Engineer: The target is an archaeal ArnR1-like winged helix-turn-helix domain-containing protein: MSEPSFSVDASVLIGEGGVKLLIALRMGATTIEEVARLSGLNERVARAKFNTLQELGLVKEKEGRITLSSKGKTILEEVILECLRT

The starting nanobody, numbered sequentially along its chain, is: QVQLQESGGGLVQAGGSLRLSCAASGRTIEFYNVGWFRQAPGKEREFVAAISGLTGNTYDADSVKGRFAISRDNAKNTVYLQMNSLKPEDTAVYYCAAVLFFNNPTRDEKYRYWGQGTQVTVSS

The two are predicted to dock like this:
Amino acid sequence: MSEPSFSVDASVLIGEGGVKLLIALRMGATTIEEVARLSGLNERVARAKFNTLQELGLVKEKEGRITLSSKGKTILEEVILECLRT
Amino acid sequence: QVQLQESGGGLVQAGGSLRLSCAASGRTIEFYNVGWFRQAPGKEREFVAAISGLTGNTYDADSVKGRFAISRDNAKNTVYLQMNSLKPEDTAVYYCAAVLFFNNPTRDEKYRYWGQGTQVTVSS
Repeated sequence: MSEPSFSVDASVLIGEGGVKLLIALRMGATTIEEVARLSGLNERVARAKFNTLQELGLVKEKEGRITLSSKGKTILEEVILECLRT
Repeated sequence: QVQLQESGGGLVQAGGSLRLSCAASGRTIEFYNVGWFRQAPGKEREFVAAISGLTGNTYDADSVKGRFAISRDNAKNTVYLQMNSLKPEDTAVYYCAAVLFFNNPTRDEKYRYWGQGTQVTVSS
């Protein structure tokens, strides 16, 4: 019996590293270099995760600056609340 | 907190159909994976179907593929499981469950919130 295929879902590829990237943007980072430094990711990984988050509509890039989208702000609040629950 | 309430279970003859609903409250389920799991007496709980929180991708167990369809209505904060061509082997308690979007939607050990379950009984 084959198990369900899951390796393609972009939302899972975000992982905790992607959450740390969102947090860095919330803290005011505006470049991939700043995000990588704040999240503990190397720049190549940070760019890959940013691209996935952008595809999902959670982040945006305008005139060389990267930021959270409105949807990104909302979902980050939900994630933070889940992490604080005991 | 996310609270989940299943409904739509019942007794149905083989070949029949049922639609299960999983109504969520407390928070929007848009960012959650929502899955259906089932457990028959004396058996391990097994995965049935799931819908991913952000992507909307759906996943089905091989045993229900082509017969069951999962869907989500974000406006009603509700997930549905349409069950067609039901067989006696589908008899079980069906549980709705939810977990944040970045978890594997097919693994029951990843799910944080669970409903109380709804009984589905398929008679021959």

Analyst: All structures and binding effects here are computed predictions, not laboratory measurements.

Engineer: Take the nanobody's Leu54 to Val in CDR2 with Phe102 to Ile in CDR3. Leu54 rests against target Ser11 and Ile75, Phe102 against target Val19 and Val79. Does this undermine what the starting design does well?

Analyst: Yes, it undermines predicted binding, so the start remains the incumbent, the best so far. No reliable complex emerges. The smaller side chains may fall short of their partners, though either mutation could be responsible.

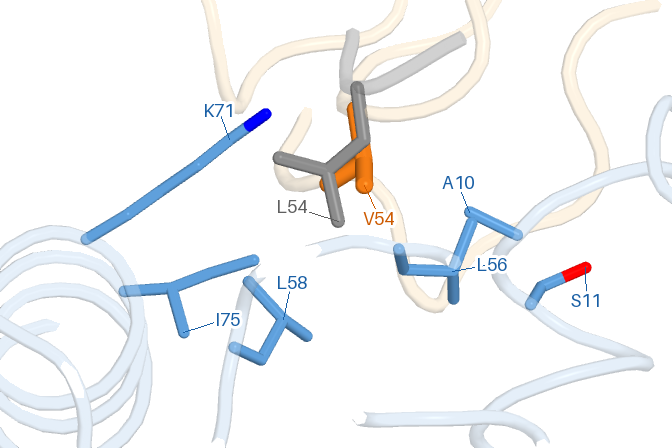
Leu54 to Val near target Ser11, Leu56 and Ile75, with the old side chain gray, the new one orange and target residues blue. These views use one predicted model apiece and draw its polar contacts as dashes; the text counts only contacts that most of the models share.

Engineer: Asn103 in CDR3 only grazes target Val12. Is Asn103 to Lys harmful or helpful?

Analyst: Helpful, the predictions suggest, and it is carried forward. Lysine forms a salt bridge with target Glu16, which Phe102 now also touches, while Phe101 loosens against target Ser11. Pairing opposite charges probably explains the gain.

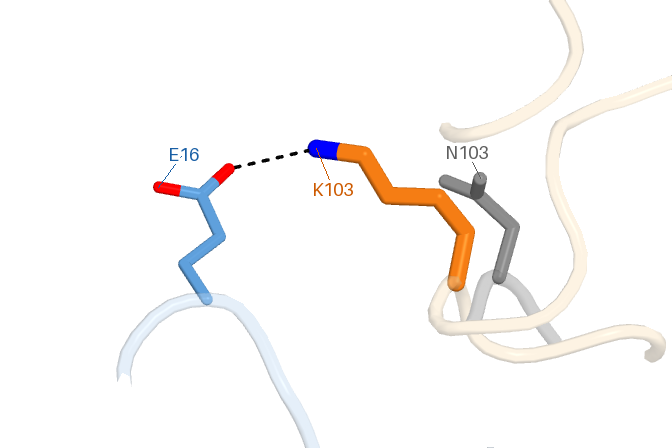
Asn103 to Lys, with target Glu16.

Engineer: Phe31 in CDR1 lies against target Thr74, Ile75 and Glu78. Phe101 in CDR3 touches target Ile14 and Ile75, and its backbone hydrogen-bonds to Ser11. Does Phe31 to Tyr with Phe101 to Trp improve recognition?

Analyst: Yes, predicted recognition improves, and both join the incumbent. Tyr31 keeps Ile75, while Trp101 reaches target Ile14, Val19, Leu22, Ile75 and Val79. The larger ring plausibly fills this hydrophobic patch better, but neither mutation is tested alone.

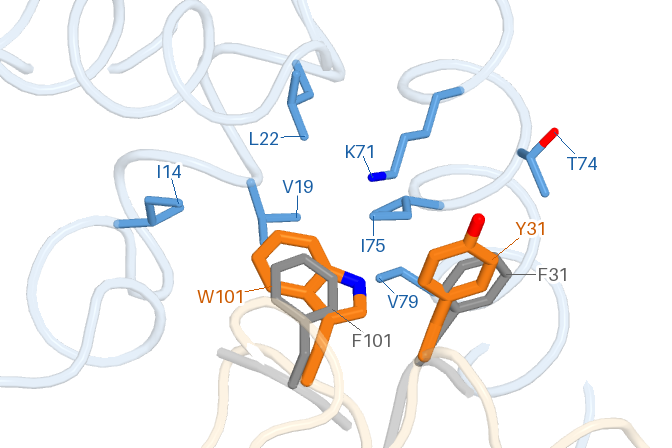
Phe101 to Trp and Phe31 to Tyr, with target Ile14, Val19, Leu22, Thr74, Ile75 and Val79.

Engineer: Tyr59 in CDR2 leans on and hydrogen-bonds to target Asp9, and Trp101 occupies that patch. Is binding worse or better with Tyr59 to His and Trp101 to Asp?

Analyst: Much worse in prediction, with no dependable placement. Burying a carboxylate among hydrocarbon side chains is the likely cost, though the histidine may contribute.

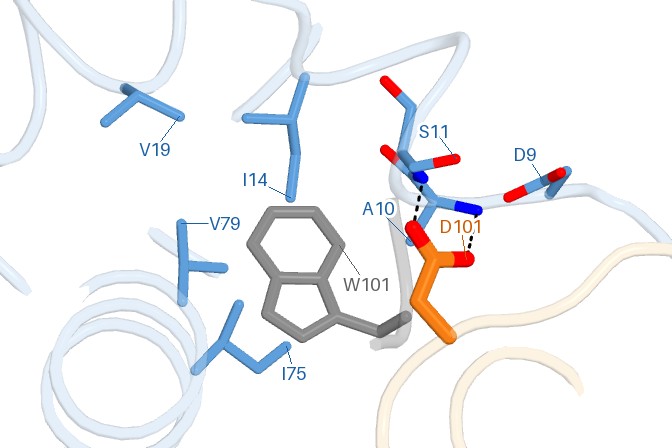
Trp101 to Asp, with target Ile14, Val19, Ile75 and Val79.

Engineer: Phe102 covers target Gly15, Glu16, Val19 and Val79. Is Phe102 to Val an upgrade?

Analyst: No, it's a large predicted downgrade, and the binding arrangement becomes uncertain. Valine is hydrophobic too, but probably too small to span that surface.

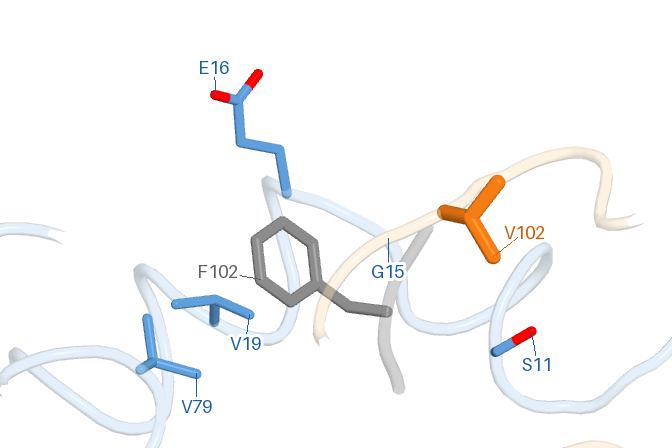
Phe102 to Val, laid onto the earlier design's pose, with target Gly15, Glu16, Val19 and Val79.

Engineer: In the incumbent's model, Tyr59 hydrogen-bonds to target Asp9, while Lys103 merely brushes target Ser11. Does Tyr59 to Phe with Lys103 to Tyr undermine anything?

Analyst: No, predicted binding roughly keeps pace, and the incumbent stays. Phe59 still lies against Asp9, and Tyr103 skims target Val12 and Glu16. The hydroxyl at 59 and the charge at 103 seem dispensable here, unless the mutations offset each other.

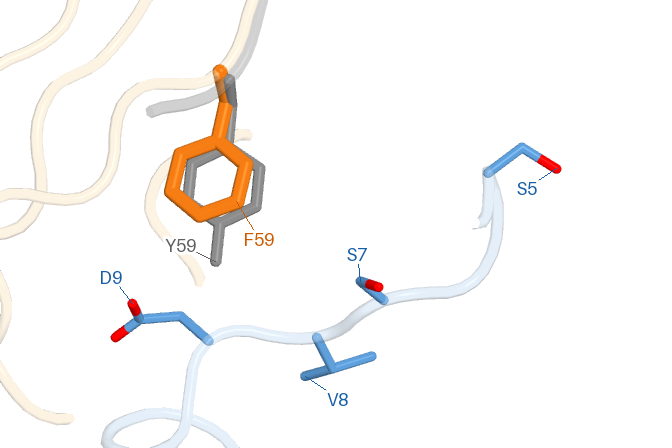
Tyr59 to Phe, with target Ser7, Val8 and Asp9.

Engineer: Thr55 in CDR2 hydrogen-bonds to target Asp9. Tyr113 in CDR3 both hydrogen-bonds to and presses against target Glu82. Is Thr55 to Asn with Tyr113 to His harmful or helpful?

Analyst: Very harmful, by prediction. Asn55 makes only glancing contact with target Asp9 and Ala10, and His113 keeps the hydrogen bond but loses the packing. Either loss could matter.

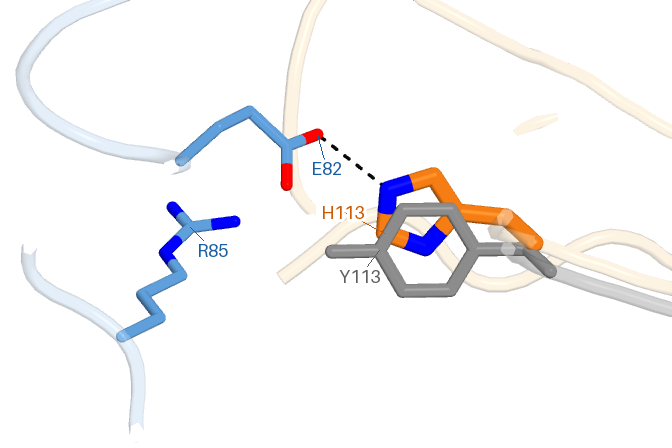
Tyr113 to His, with target Glu82 and Arg85.

Engineer: Leu54 now sits against target Leu56 and Leu58. Does Leu54 to Tyr improve recognition?

Analyst: No, computed recognition worsens sharply, leaving no trustworthy complex. A rigid ring with a polar tip may not fit where leucine does.

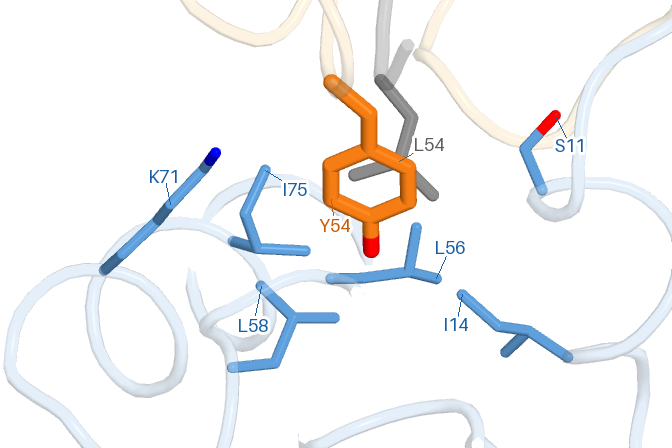
Leu54 to Tyr, with target Leu56, Leu58 and Ile75.

Engineer: Leu100 in CDR3 contacts target Val79 and Glu82. Is binding worse or better with Leu100 to Lys?

Analyst: Far worse, as modelled, and the nanobody finds no convincing position. Despite the nearby glutamate, this spot probably needs nonpolar packing against Val79 more than a charge.

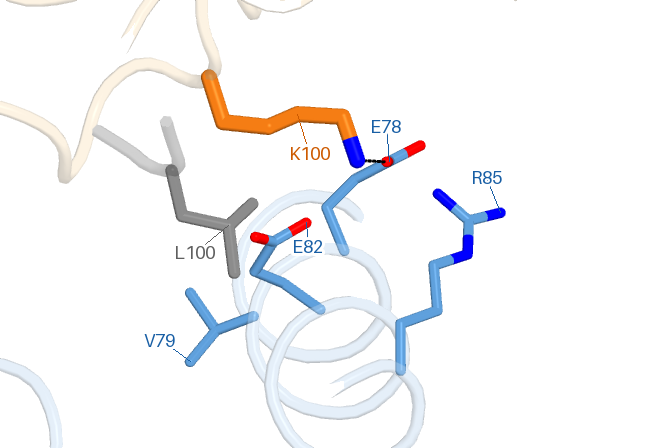
Leu100 to Lys, with target Glu78, Val79 and Glu82.

Engineer: Tyr32 in CDR1 lightly touches target Glu78 and Glu82, and Thr106 in CDR3 has no lasting target contact. Is Tyr32 to Arg with Thr106 to Val an upgrade?

Analyst: Yes, a predicted upgrade, and both are kept. Arg32 forms salt bridges with both glutamates, although it approaches the like-charged target Arg85. Val106 makes no consistent contact, so the bridges are the likelier cause, but this pair cannot establish that.

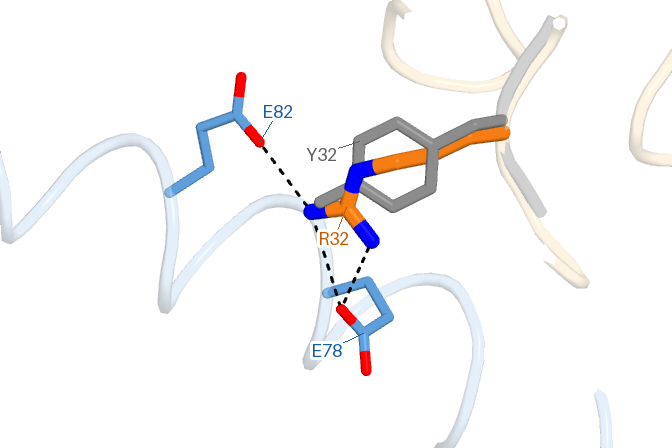
Tyr32 to Arg, with target Glu78 and Glu82.

Engineer: Gly53 in CDR2 has no regular contact with the target. Does Gly53 to Ala undermine the incumbent?

Analyst: No, it builds on its predicted binding and is adopted. Ala53 makes no stable contact either, but the nanobody's Leu54 gains target Ala10, Pro105 gains target Asp9, and Lys103's backbone bonds to target Ser11. Arg32 also clears target Arg85. Alanine may act indirectly by restricting the loop's flexibility.

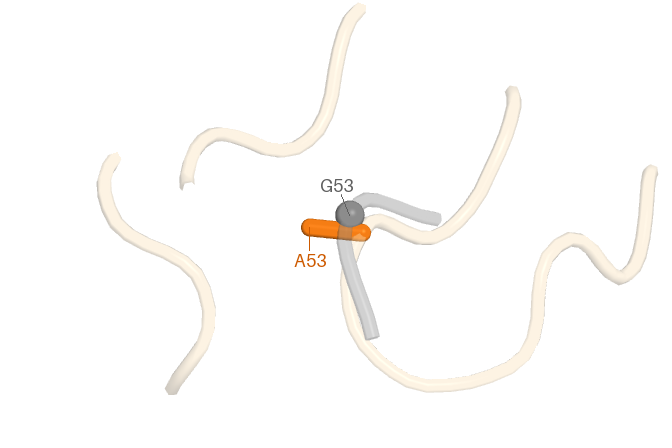
Gly53 to Ala, with no target residue close enough to draw.

Engineer: Leu54 nestles against target Ala10 and Leu56. Is Leu54 to Lys harmful or helpful?

Analyst: Strongly harmful in the predictions, which settle on no clear complex. These nonpolar neighbors presumably offer a charge little compensation for losing its water.

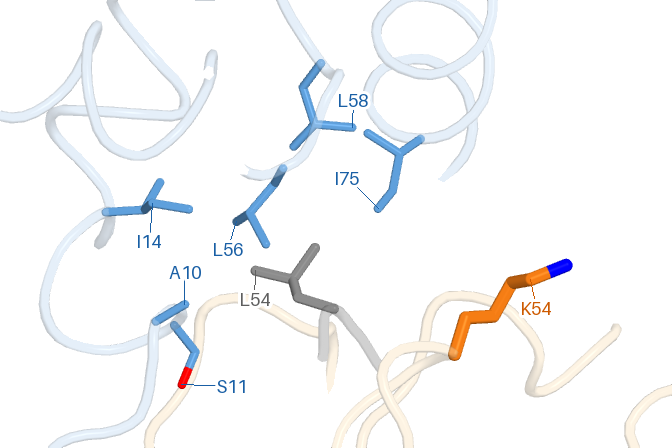
Leu54 to Lys, laid onto the earlier design's pose, with target Ala10, Leu56 and Leu58.

Engineer: Lys103 now has both that backbone bond and the salt bridge to target Glu16. Does Lys103 to Pro improve recognition?

Analyst: No, predicted recognition falls steeply. Pro103 just grazes target Val12, and Trp101 loses target Leu22. Since tyrosine was tolerated in an earlier pair, the missing backbone NH and a distorted loop may matter more than the lost charge.

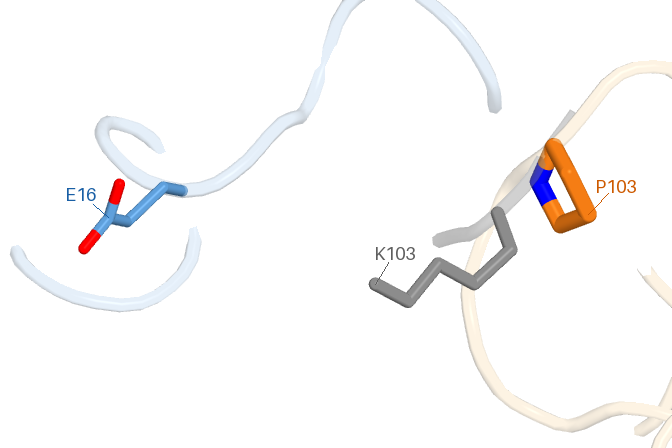
Lys103 to Pro, with target Glu16.

Engineer: Arg32 bridges target Glu78 and Glu82. Is binding worse or better with Arg32 to Ser?

Analyst: Worse, computationally. Short, neutral serine holds neither glutamate, and a new bridge from the nanobody's Arg27 to Glu82 doesn't make up for it. This single mutation supports Arg32's own contribution.

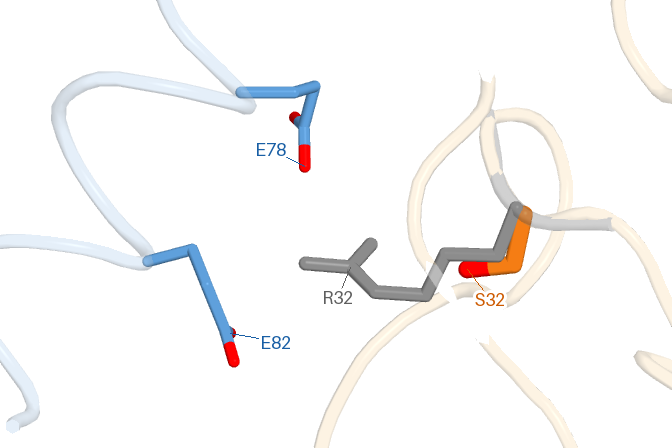
Arg32 to Ser, with target Glu78 and Glu82.

Engineer: Phe102 still spans target Gly15, Glu16, Val19 and Val79, and Tyr113 holds target Glu82. Is Phe102 to Trp with Tyr113 to Thr an upgrade?

Analyst: No, it's a predicted downgrade. Trp102 retains only Glu16 and Val19, Thr113 loses its hold, and Lys103's salt bridge disappears. The bigger ring may fit less well, but its effect is entangled with the threonine's.

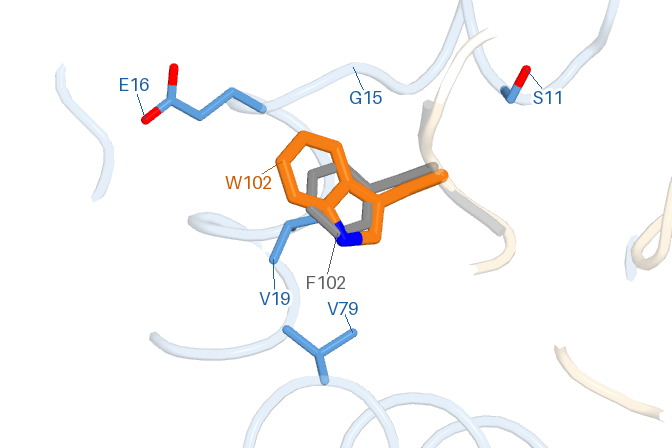
Phe102 to Trp, with target Gly15, Glu16, Val19 and Val79.

Engineer: Does Tyr113 to Leu alone, replacing that hydrogen bond and ring contact with target Glu82, undermine the incumbent?

Analyst: Yes, it weakens predicted binding. Leu113 keeps no lasting contact, and Leu100 slips off target Val79. Together with the histidine and threonine variants, this suggests the position benefits from both tyrosine's reach and its hydroxyl.

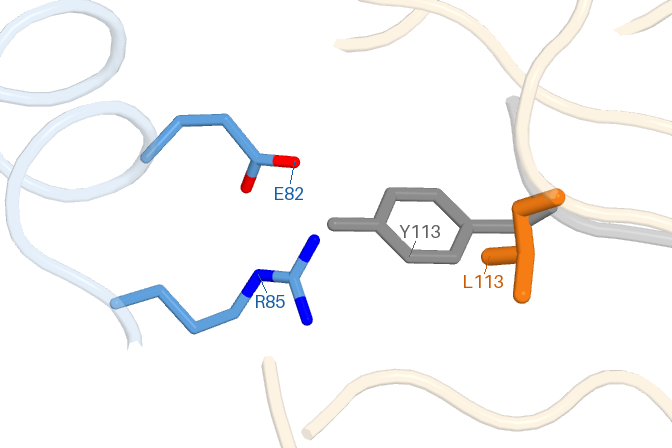
Tyr113 to Leu, with target Glu82 and Arg85.

Engineer: Arg32 pairs with target Glu78 and Glu82, while Pro105 in CDR3 rests on target Asp9. Is Arg32 to Tyr with Pro105 to Asn harmful or helpful?

Analyst: Decidedly harmful, as predicted. Tyr32 offers just a hydrogen bond to Glu82, Asn105 shifts to target Val12, and Tyr59 and framework Phe47 lose target Phe6. The lost bridges and a looser CDR3 could both contribute.

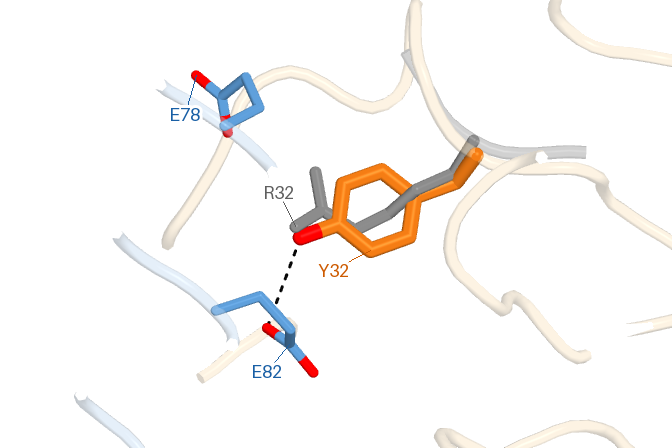
Arg32 to Tyr, with target Glu78 and Glu82.

Engineer: Does Phe102 to Thr, replacing the ring over target Gly15, Glu16, Val19 and Val79, improve recognition?

Analyst: No, modelled recognition deteriorates badly, with no credible docking. Like valine, threonine probably cannot cover this surface, and it is more polar besides.

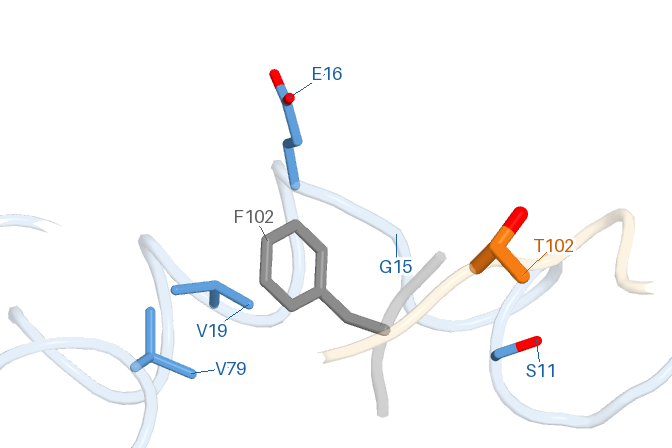
Phe102 to Thr, laid onto the earlier design's pose, with target Gly15, Glu16, Val19 and Val79.

Engineer: Which design is best overall?

Analyst: The one combining Phe31 to Tyr, Tyr32 to Arg, Gly53 to Ala, Phe101 to Trp, Asn103 to Lys and Thr106 to Val. It is predicted to bind far better than the start, with a confidently modelled interface: QVQLQESGGGLVQAGGSLRLSCAASGRTIEYRNVGWFRQAPGKEREFVAAISALTGNTYDADSVKGRFAISRDNAKNTVYLQMNSLKPEDTAVYYCAAVLWFKNPVRDEKYRYWGQGTQVTVSS

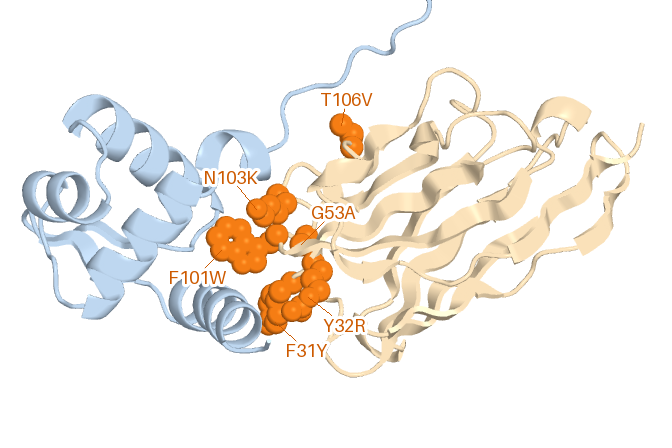
The final complex, with the target pale blue, the nanobody pale orange and side chains that differ from the start as orange spheres.

Engineer: What does this target want from a binder?

Analyst: The predictions favor an aromatic core: tryptophan at nanobody position 101 against target Ile14, Val19, Leu22, Ile75 and Val79, with phenylalanine at 102 beside it. They favor flanking leucines, at 54 by target Ala10 and Leu56 and at 100 by target Val79, and alanine over glycine at 53.

Around that core, they favor partners for the target's acids: arginine at 32 for Glu78 and Glu82, tyrosine at 113 for Glu82, and an aromatic ring at 59 against Asp9. Lysine at 103 suits Glu16, though it may be replaceable.

They disfavor charges at 54, 100 and probably 101, tyrosine at 54, small side chains at 102, and proline at 103.